# Side-chain swaps in a minibinder against an Actinomycetes CoA-binding protein

The target is a CoA-binding protein from Actinomycetes.

Target sequence: MKTWAILGLSNNPDRAAFSVAALLKQKGHTIIPVHPKAETVHGEKGYASLEEIPQKVDVVDFFINSELVSRNVDRAIAIGAKAIWLQLGVIDQQGVDRAEAAGLVAIMDRCPAIEYNKG

Starting minibinder: ESLISKLFKGFSDSKVRRAFFRFLLSEFKKIPGLSEGHIISELTLMFIPLVNAKSEKEFDEIQKEYIKKILKNKGKPSPDDYYN

This is the structural model for those sequences.
């Protein structure tokens, strides 16, 4: 079980972040919504930024446009996350390189919902 | 043999999945008015059941259904355009 800060997670049920977060919670993970709206999602208190999270974060999961990734990788490193996970279509090779140089595990262009269902 | 047949048969391979995802994203980005966040979100939601499809027919039905959803939205601008 890990604590996942999920960048881009709001109460919009039509977005992939909403469904994938529900799966992570179903699998026994702690999820923390992170979105400018700071909404409670799936019954979990949300925050406007990674820095506002008052608890340890293991994984920062990126459901945001690739243009927004770089600064949030630096924030993930700064808050002491152990890993970053860039979802399908979220690409920042330089950000991945910085995270790995700082000792984080980095996964890019994959979705845990798909990886859990591999045959 | 059809493209759908080849995709279904190879869809357990992550390289095949990533190539198809990138192809669809590239094609949908050519359509004016569709937001990238909407496209990526719908493609992600599509790929979850595609990986689990039991037949070529089911595979084809799933991808057609989600392509319709992507096109129906027309990518209307919103504050969530940068979120997936």
């Amino acid at each position: 079980m890990k604590t996942w800060a999920i960048l881009g997670l709001s109460n919009n049920p039509d977005r992939a972040a909403f469904s994938v977060a529900a799966l992570l919670k179903q699998k026994g993970h702690t999820i923390i919504p992170v979105h400018p709206k700071a909404e409670t999602v799936h019954g979990e208190k949300g925050y406007a930024s990674l820095e506002e999270i008052p608890q340890k974060v293991d994984v920062v999961d990126f459901f945001i446009n690739s243009e927004l990734v770089s600064r949030n990788v630096d924030r993930a490193i700064a808050i002491g996350a152990k890993a970053i996970w860039l979802q399908l279509g979220v690409i920042d090779q330089q950000g991945v390189d910085r995270a790995e140089a700082a000792g984080l595990v980095a996964i890019m262009d994959r979705c845990p919902a798909i990886e859990y269902n591999k045959g | 043999e059809s493209l759908i047949s080849k995709l279904f048969k190879g869809f357990s391979d992550s390289k095949v999945r990533r190539a198809f995802f990138r192809f669809l994203l590239s094609e949908f980005k050519k359509i004016p008015g569709l937001s990238e966040g909407h496209i990526i979100s719908e493609l992600t939601l599509m790929f979850i059941p595609l990986v689990n499809a039991k037949s070529e027919k089911e595979f084809d039905e799933i991808q057609k259904e989600y392509i319709k959803k992507i096109l129906k939205n027309k990518g209307k601008p919103s504050p969530d355009d940068y979120y997936n």

Every verdict on binding comes from assessing a predicted interface, so structures and outcomes alike are computed, not measured.

## Step 1: Tyr82→Val

Tyr82, in the binder's tail loop, lies against target Asn65, their backbones hydrogen-bonded. With valine, the modelled interaction gets weaker. No reliable pose emerges; the branched side chain may disfavor that backbone pairing.

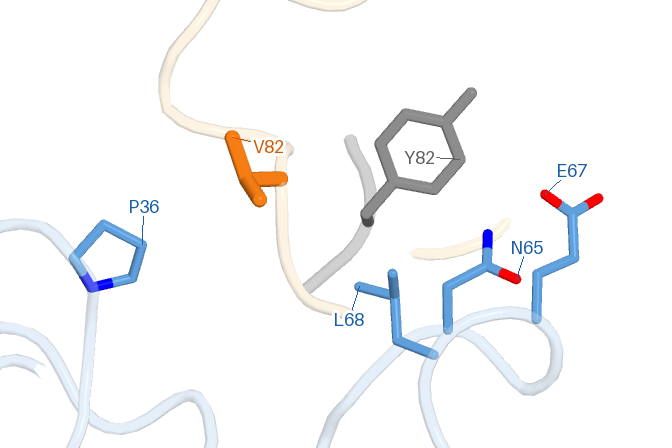
Tyr82→Val, with the old side chain gray, the new one orange, and target residues including Asn65 and Leu68 blue. These views use one predicted model apiece and draw its polar contacts as dashes; the text follows the consensus of the predictions, so the two can differ.

## Step 2: Arg18→His, Gly37→Asn, Asn84→Arg

Binder Arg18, in helix 2, sits near the like-charged target Arg110. Gly37 in helix 3 hydrogen-bonds through its backbone to target Arg15, and terminal Asn84 pairs backbones with target Ala16 and Phe63. The modelled interaction becomes much weaker. Placement is uncertain, and no single swap can be blamed.

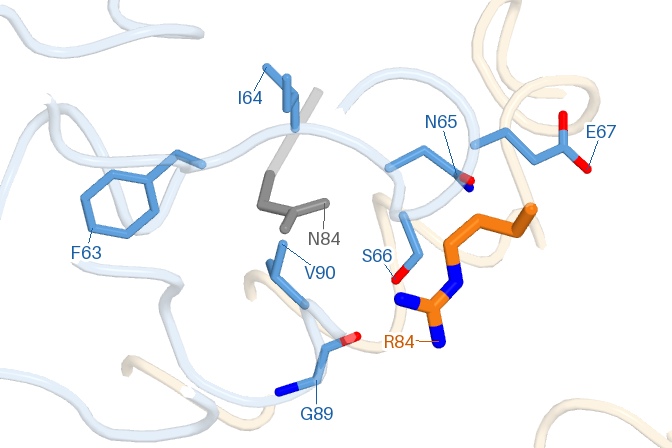
Asn84→Arg overlaid on the earlier pose, near target Phe63 and Asn65.

## Step 3: Ser41→Trp

In helix 3, binder Ser41 touches target Arg15 and hydrogen-bonds to the Ala16 backbone. Tryptophan greatly weakens the modelled interaction. The pose is unresolved, but the bulky ring plausibly crowds this target loop.

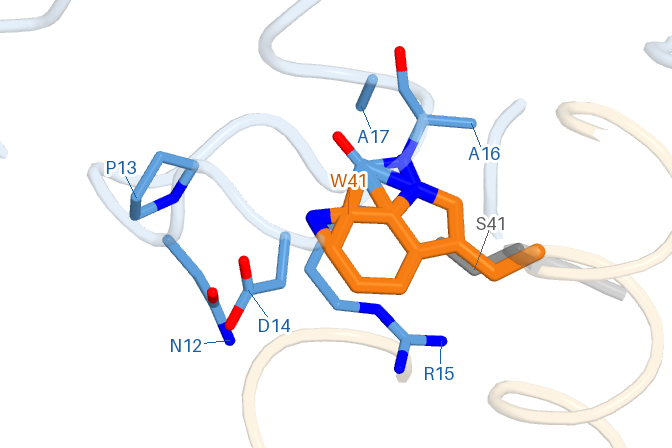
Ser41→Trp beside target Asp14, Arg15 and Ala16.

## Step 4: Asp80→His

Asp80 in the binder's tail hydrogen-bonds to target His35. The modelled interaction is far weaker with histidine. No dependable pose remains; an acid may better suit a site near target Arg15 and Lys37.

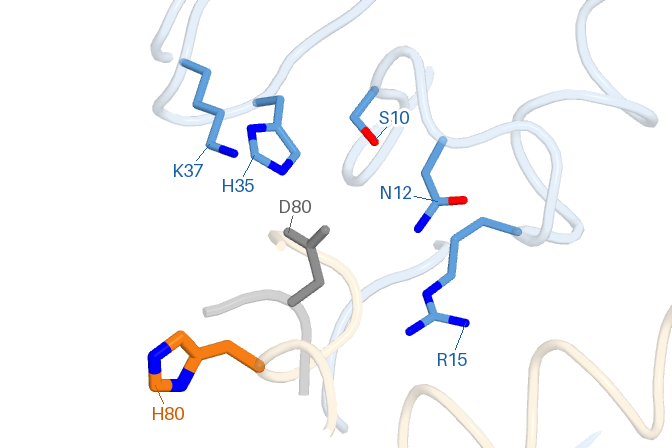
Asp80→His beside target Arg15, His35 and Lys37.

## Step 5: Ser41→Phe, Leu45→Met, Asn84→Phe

All three original binder residues meet target Ala16, Leu45 by packing from helix 3 and the others by hydrogen bonds. Replacing them sharply weakens the modelled interaction. The binder cannot be placed reliably, perhaps because the added rings need too much room.

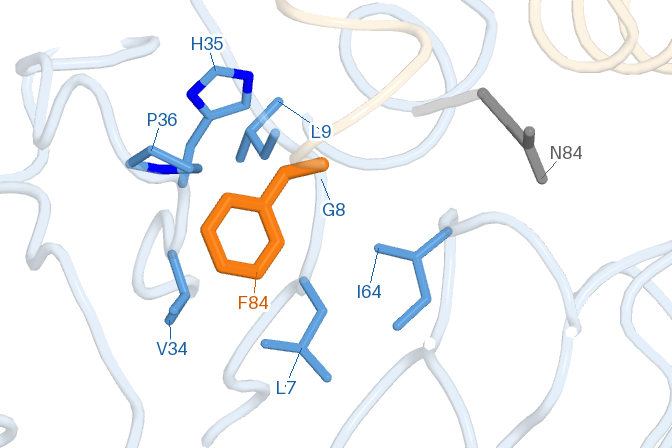
Asn84→Phe overlaid on the earlier pose, near target His35 and Pro36.

## Step 6: Ile48→Met, Asn52→His, Asn84→Ala

On binder helix 3, Ile48 rests on target Ala113 and Asn52 grazes target Asn117; the tail's Asn84 contacts target Ala16 and Phe63. The modelled interaction gets weaker. Yet Met48 retains its contact, His52 packs against target Asn117, and Ala84 adds a backbone bond to target Ala17. Binder Leu25 and Glu36 also reach target Gly89 and Ser66, respectively, so the contacts do not explain the decline.

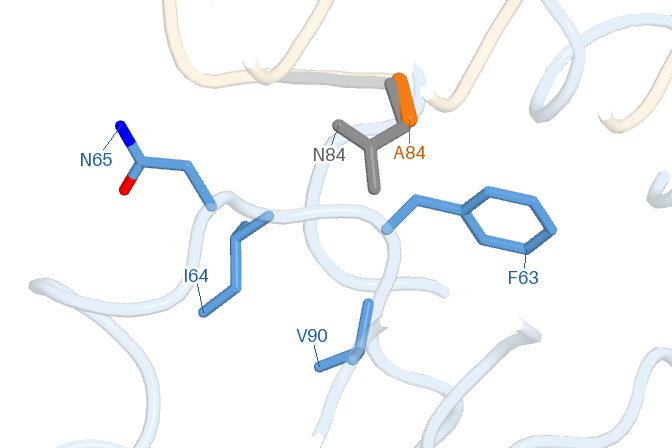
Asn84→Ala beside target Phe63, Ile64 and Asn65.

## Step 7: His38→Phe, Ser41→Gly, Asn84→Gln

Binder His38, in helix 3, brushes target Arg15, while Ser41 and Asn84 bond to the target's Ala16 backbone. A much weaker modelled interaction follows, without a trustworthy pose. Glycine cannot make a side-chain hydrogen bond, which may contribute.

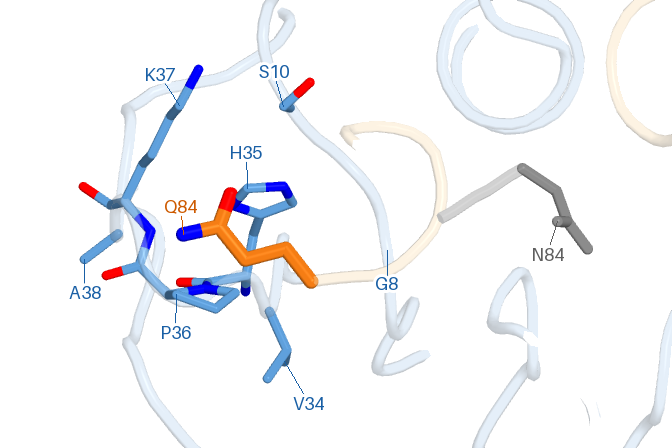
Asn84→Gln overlaid on the earlier pose, near target His35 and Pro36.

## Step 8: Arg18→Glu, Ile40→His, Ser41→Trp

Binder Arg18 neighbors target Arg110, Ile40 in helix 3 covers target Gly89, and Ser41 meets target Arg15. The modelled interaction weakens greatly, leaving placement unclear. Tryptophan alone has a similar effect, so it could mask any benefit of the charge reversal.

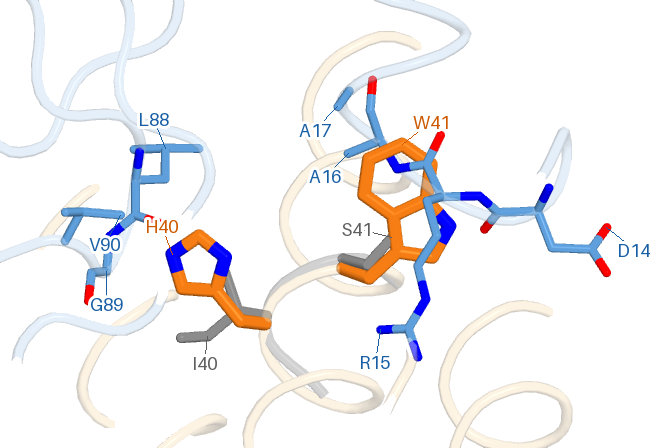
Ser41→Trp and Ile40→His overlaid on the earlier pose, near target Arg15 and Gly89.

## Step 9: Gly37→Asn, Asn52→Lys, Asn84→Gln

The binder's Gly37 and Asn84 backbones bond to the target's Arg15–Ala16 segment, and Asn52 skims target Asn117. Together the swaps make the modelled interaction far weaker. Without a credible pose, the cause stays open.

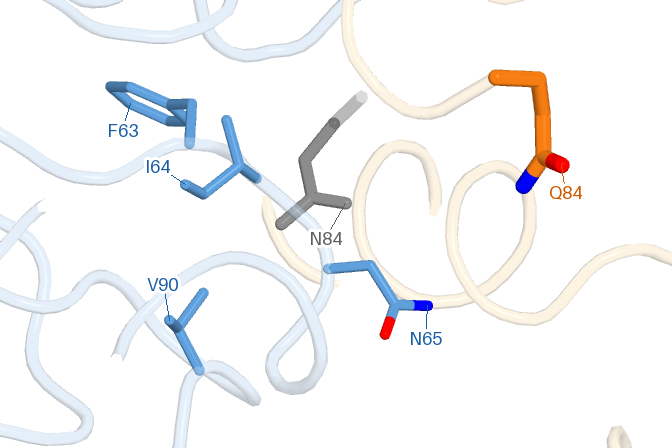
Asn84→Gln overlaid on the earlier pose, near target Phe63 and Asn65.

## Step 10: Leu45→Phe, Asn52→Glu, Asp60→Glu

Binder Leu45 touches target Ala16, Asn52 just reaches target Asn117, and Asp60 in helix 4 has no consistent partner. The modelled interaction comes out much weaker. Crowding by phenylalanine is conceivable, although the geometry is unresolved.

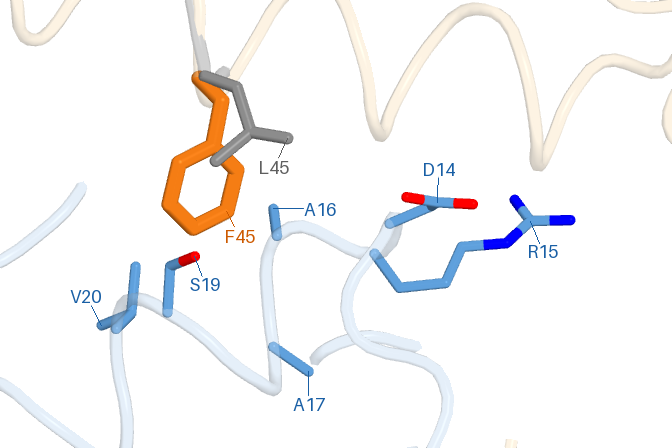
Leu45→Phe overlaid on the earlier pose, near target Ala16 and Ser19.

## Step 11: Arg17→Val, Asp80→Glu, Tyr82→Phe

Binder Arg17, in helix 2, lies on target Ile114 and forms a salt bridge with Glu115. The tail's Asp80 and Tyr82 bond to target His35 and Asn65, respectively. These swaps weaken the modelled interaction considerably. No clear pose appears; losing the salt bridge may be part of the cost.

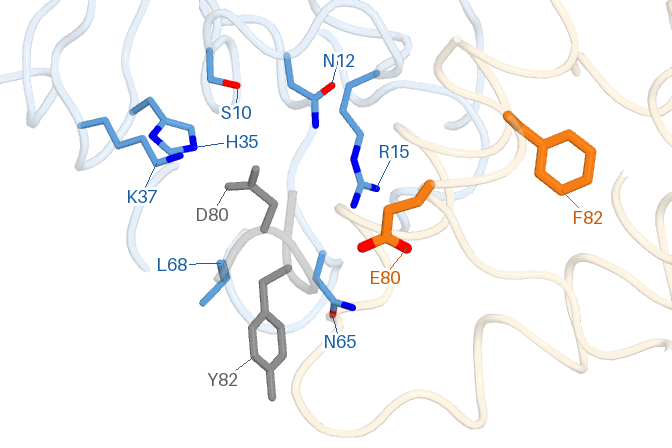
Asp80→Glu and Tyr82→Phe overlaid on the earlier pose, near target His35 and Asn65.

## Step 12: Arg22→Ile, Ser41→Asn, Tyr82→Arg

Arg22 in binder helix 2 pairs with the opposite charge of target Asp109, while binder Ser41 and Tyr82 touch target Arg15 and Asn65. The modelled interaction gets far weaker. Placement is unreliable, and the three effects cannot be separated. The starting sequence remains the best design so far.

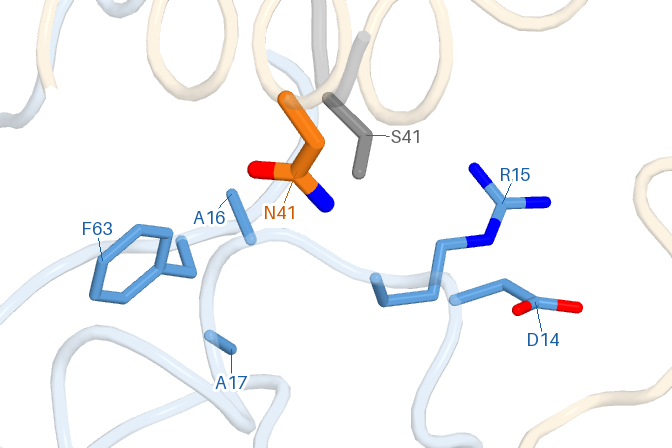
Ser41→Asn overlaid on the earlier pose, near target Asp14, Arg15 and Ala16.

## Step 13: Ile40→Thr, Ser41→Asn, Tyr82→Asp

Binder Ile40 contacts target Gly89, Ser41 target Arg15 and Ala16, and Tyr82 target Asn65. The modelled interaction gets stronger, and all three swaps are carried forward.

Asn41 hydrogen-bonds to target Arg15 and the backbones of Asp14 and Ala16; its amide, both donor and acceptor, probably suits this loop. Thr40 only grazes target Leu88 and Gly89, and Asp82 target His35. The pose shifts, bringing binder Phe47 onto target Ile114 and breaking the hydrogen bonds from binder Gly37 and Asp80. Since Asn41 also appears in step 12, the accompanying swaps evidently matter.

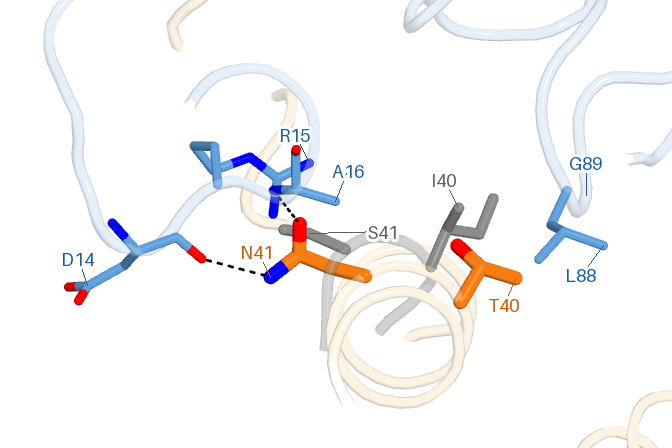
Ser41→Asn and Ile40→Thr beside target Asp14, Arg15, Ala16 and Leu88.

## Step 14: Leu45→Lys

Binder Leu45 rests against target Ala16. Lysine strengthens the modelled interaction and joins the best design so far. It keeps that contact, lies along target Asp14 and hydrogen-bonds to its backbone, while binder Thr40 settles onto target Leu88. Lysine's hydrocarbon stem likely preserves the packing while its amine adds a polar anchor.

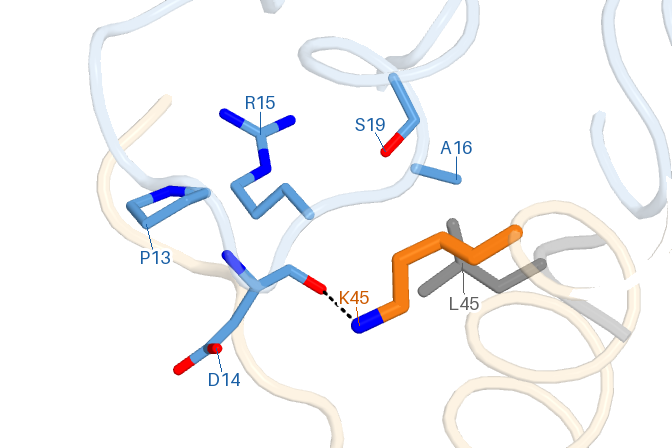
Leu45→Lys beside target Asp14 and Ala16.

## Step 15: Arg18→Gln, Arg22→Lys, Asp81→Glu

Binder Arg18 now lies against target Ile114 and Glu115, forming a salt bridge with the latter. Arg22 brushes target Asp109, and the tail's Asp81 has no stable contact. The modelled interaction weakens. Gln18 keeps the packing but offers target Glu115 only a hydrogen bond, and neither Lys22 nor Glu81 engages steadily. Target Ala113 gains a backbone bond from binder Arg17 but loses binder Ile48. The missing charge pair is a plausible contributor.

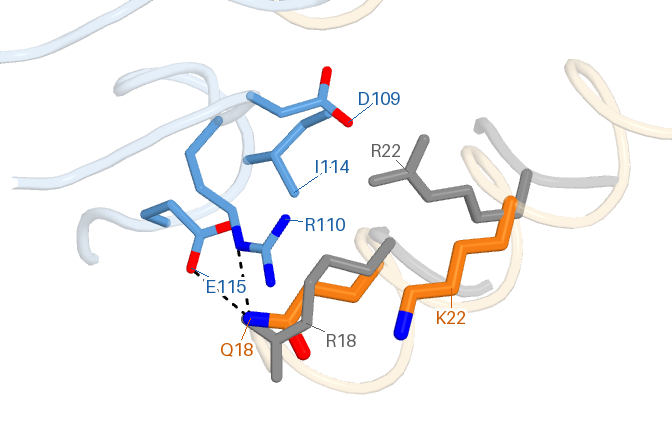
Arg18→Gln and Arg22→Lys beside target Asp109, Ile114 and Glu115.

## Step 16: Lys45→Leu, Asp80→Phe, Asn84→Gln

Binder Lys45 bonds to target Asp14, Asp80 now forms a salt bridge with target Arg15, and Asn84 only skims target Pro36 and Arg71. The result is a much weaker modelled interaction. Leu45 retains only target Ala16, Phe80 lies on target Ile64, Asn65 and Val90, and Gln84 stays peripheral. Binder Ile48 also leaves target Leu23. The new packing probably cannot replace the lost polar anchors.

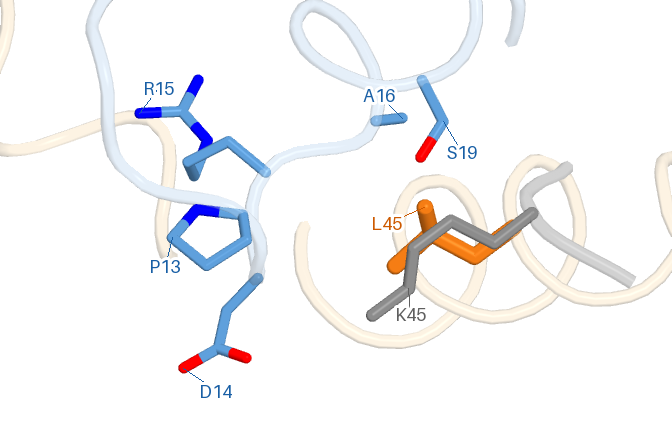
Lys45→Leu beside target Asp14 and Ala16.

## Step 17: Arg17→Gln, Ile48→Ser, Tyr83→Ile

Binder Arg17 bonds to the backbones of target Ile114 and Tyr116. Ile48 nestles among target Ser19, Val20, Leu23 and Ala113, and the tail's Tyr83 against target His35, Pro36 and Ile64. The modelled interaction weakens sharply. No convincing pose remains, possibly because the smaller side chains leave these surfaces uncovered.

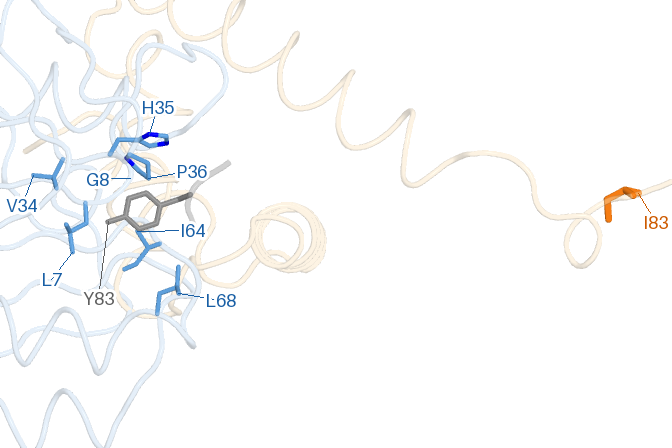
Tyr83→Ile overlaid on the earlier pose, near target His35, Pro36 and Ile64.

## Step 18: Arg18→Lys, Ala53→Val, Tyr83→Arg

Binder Arg18 pairs with target Glu115, loop residue Ala53 grazes target Lys118, and Tyr83 covers the patch around target Pro36. The modelled interaction becomes far weaker. Lys18 keeps the salt bridge, but Val53 has no steady partner and Arg83 merely brushes target Leu68. Binder Ser14, Ile48 and Val51 also lose contacts. Removing the aromatic ring may matter, though that swap is not isolated.

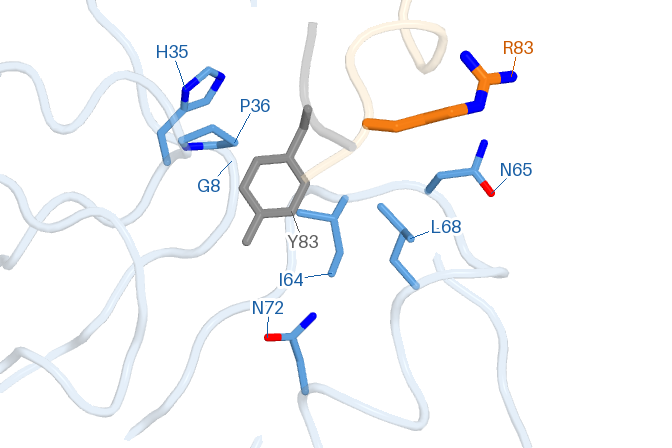
Tyr83→Arg beside target His35, Pro36 and Leu68.

## Step 19: Asn41→Ser

Binder Asn41 hydrogen-bonds to the backbones of target Asp14 and Ala16. Restoring serine makes the modelled interaction much weaker. Ser41 scarcely reaches this loop, and a new salt bridge from binder Asp82 to target Arg15 does not compensate. This lone swap suggests that the shifted pose depends on asparagine's longer polar reach.

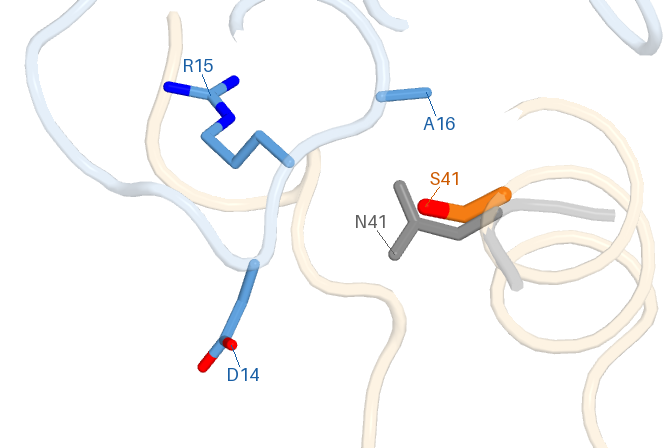
Asn41→Ser beside target Asp14, Arg15 and Ala16.

## The resulting design: Ile40→Thr, Ser41→Asn, Leu45→Lys, Tyr82→Asp

The overall best design comes from step 14. Its interface is confidently predicted, and its modelled interaction is far stronger than the starting design's.

Final sequence: ESLISKLFKGFSDSKVRRAFFRFLLSEFKKIPGLSEGHITNELTKMFIPLVNAKSEKEFDEIQKEYIKKILKNKGKPSPDDDYN

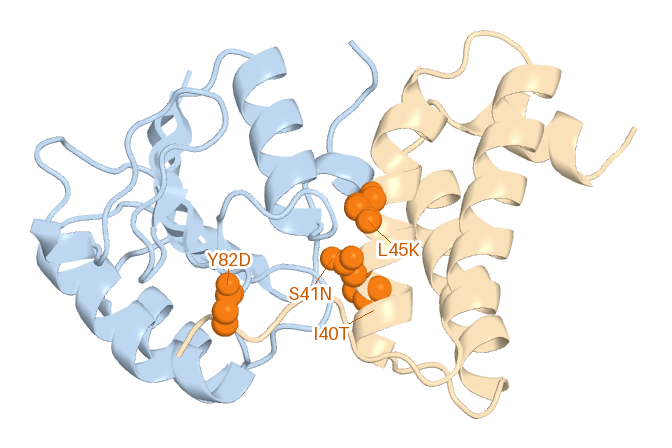
The final complex, with the target pale blue, the binder pale orange and the changed side chains as orange spheres.

## What the predictions favor

The predictions favor polar side chains on binder helix 3 that reach the target backbone from Asp14 to Ala16. Asn41 and Lys45 have the clearest support, each from a single swap. Along the same helix, Thr40 meets target Leu88, while hydrophobic Phe47 and Ile48 cover target Val20, Leu23, Ala113 and Ile114.

Other preferences rest mainly on contacts and combined swaps. On binder helix 2, they point to Arg17 for the target backbone at Ile114 and Tyr116, a positive residue at 18 for target Glu115, and Phe21 for target Leu88 and Ile114. In the tail, they favor acidic Asp80 and Asp82 facing target Arg15 and His35, and aromatic Tyr83 against target Pro36 and Ile64.

The predictions disfavor tryptophan or a return to serine at binder position 41 and, in the starting pose, histidine at 80 or valine at 82. They also disfavor combinations that strip the packing from 48 and 83 or the charges from 45 and 80.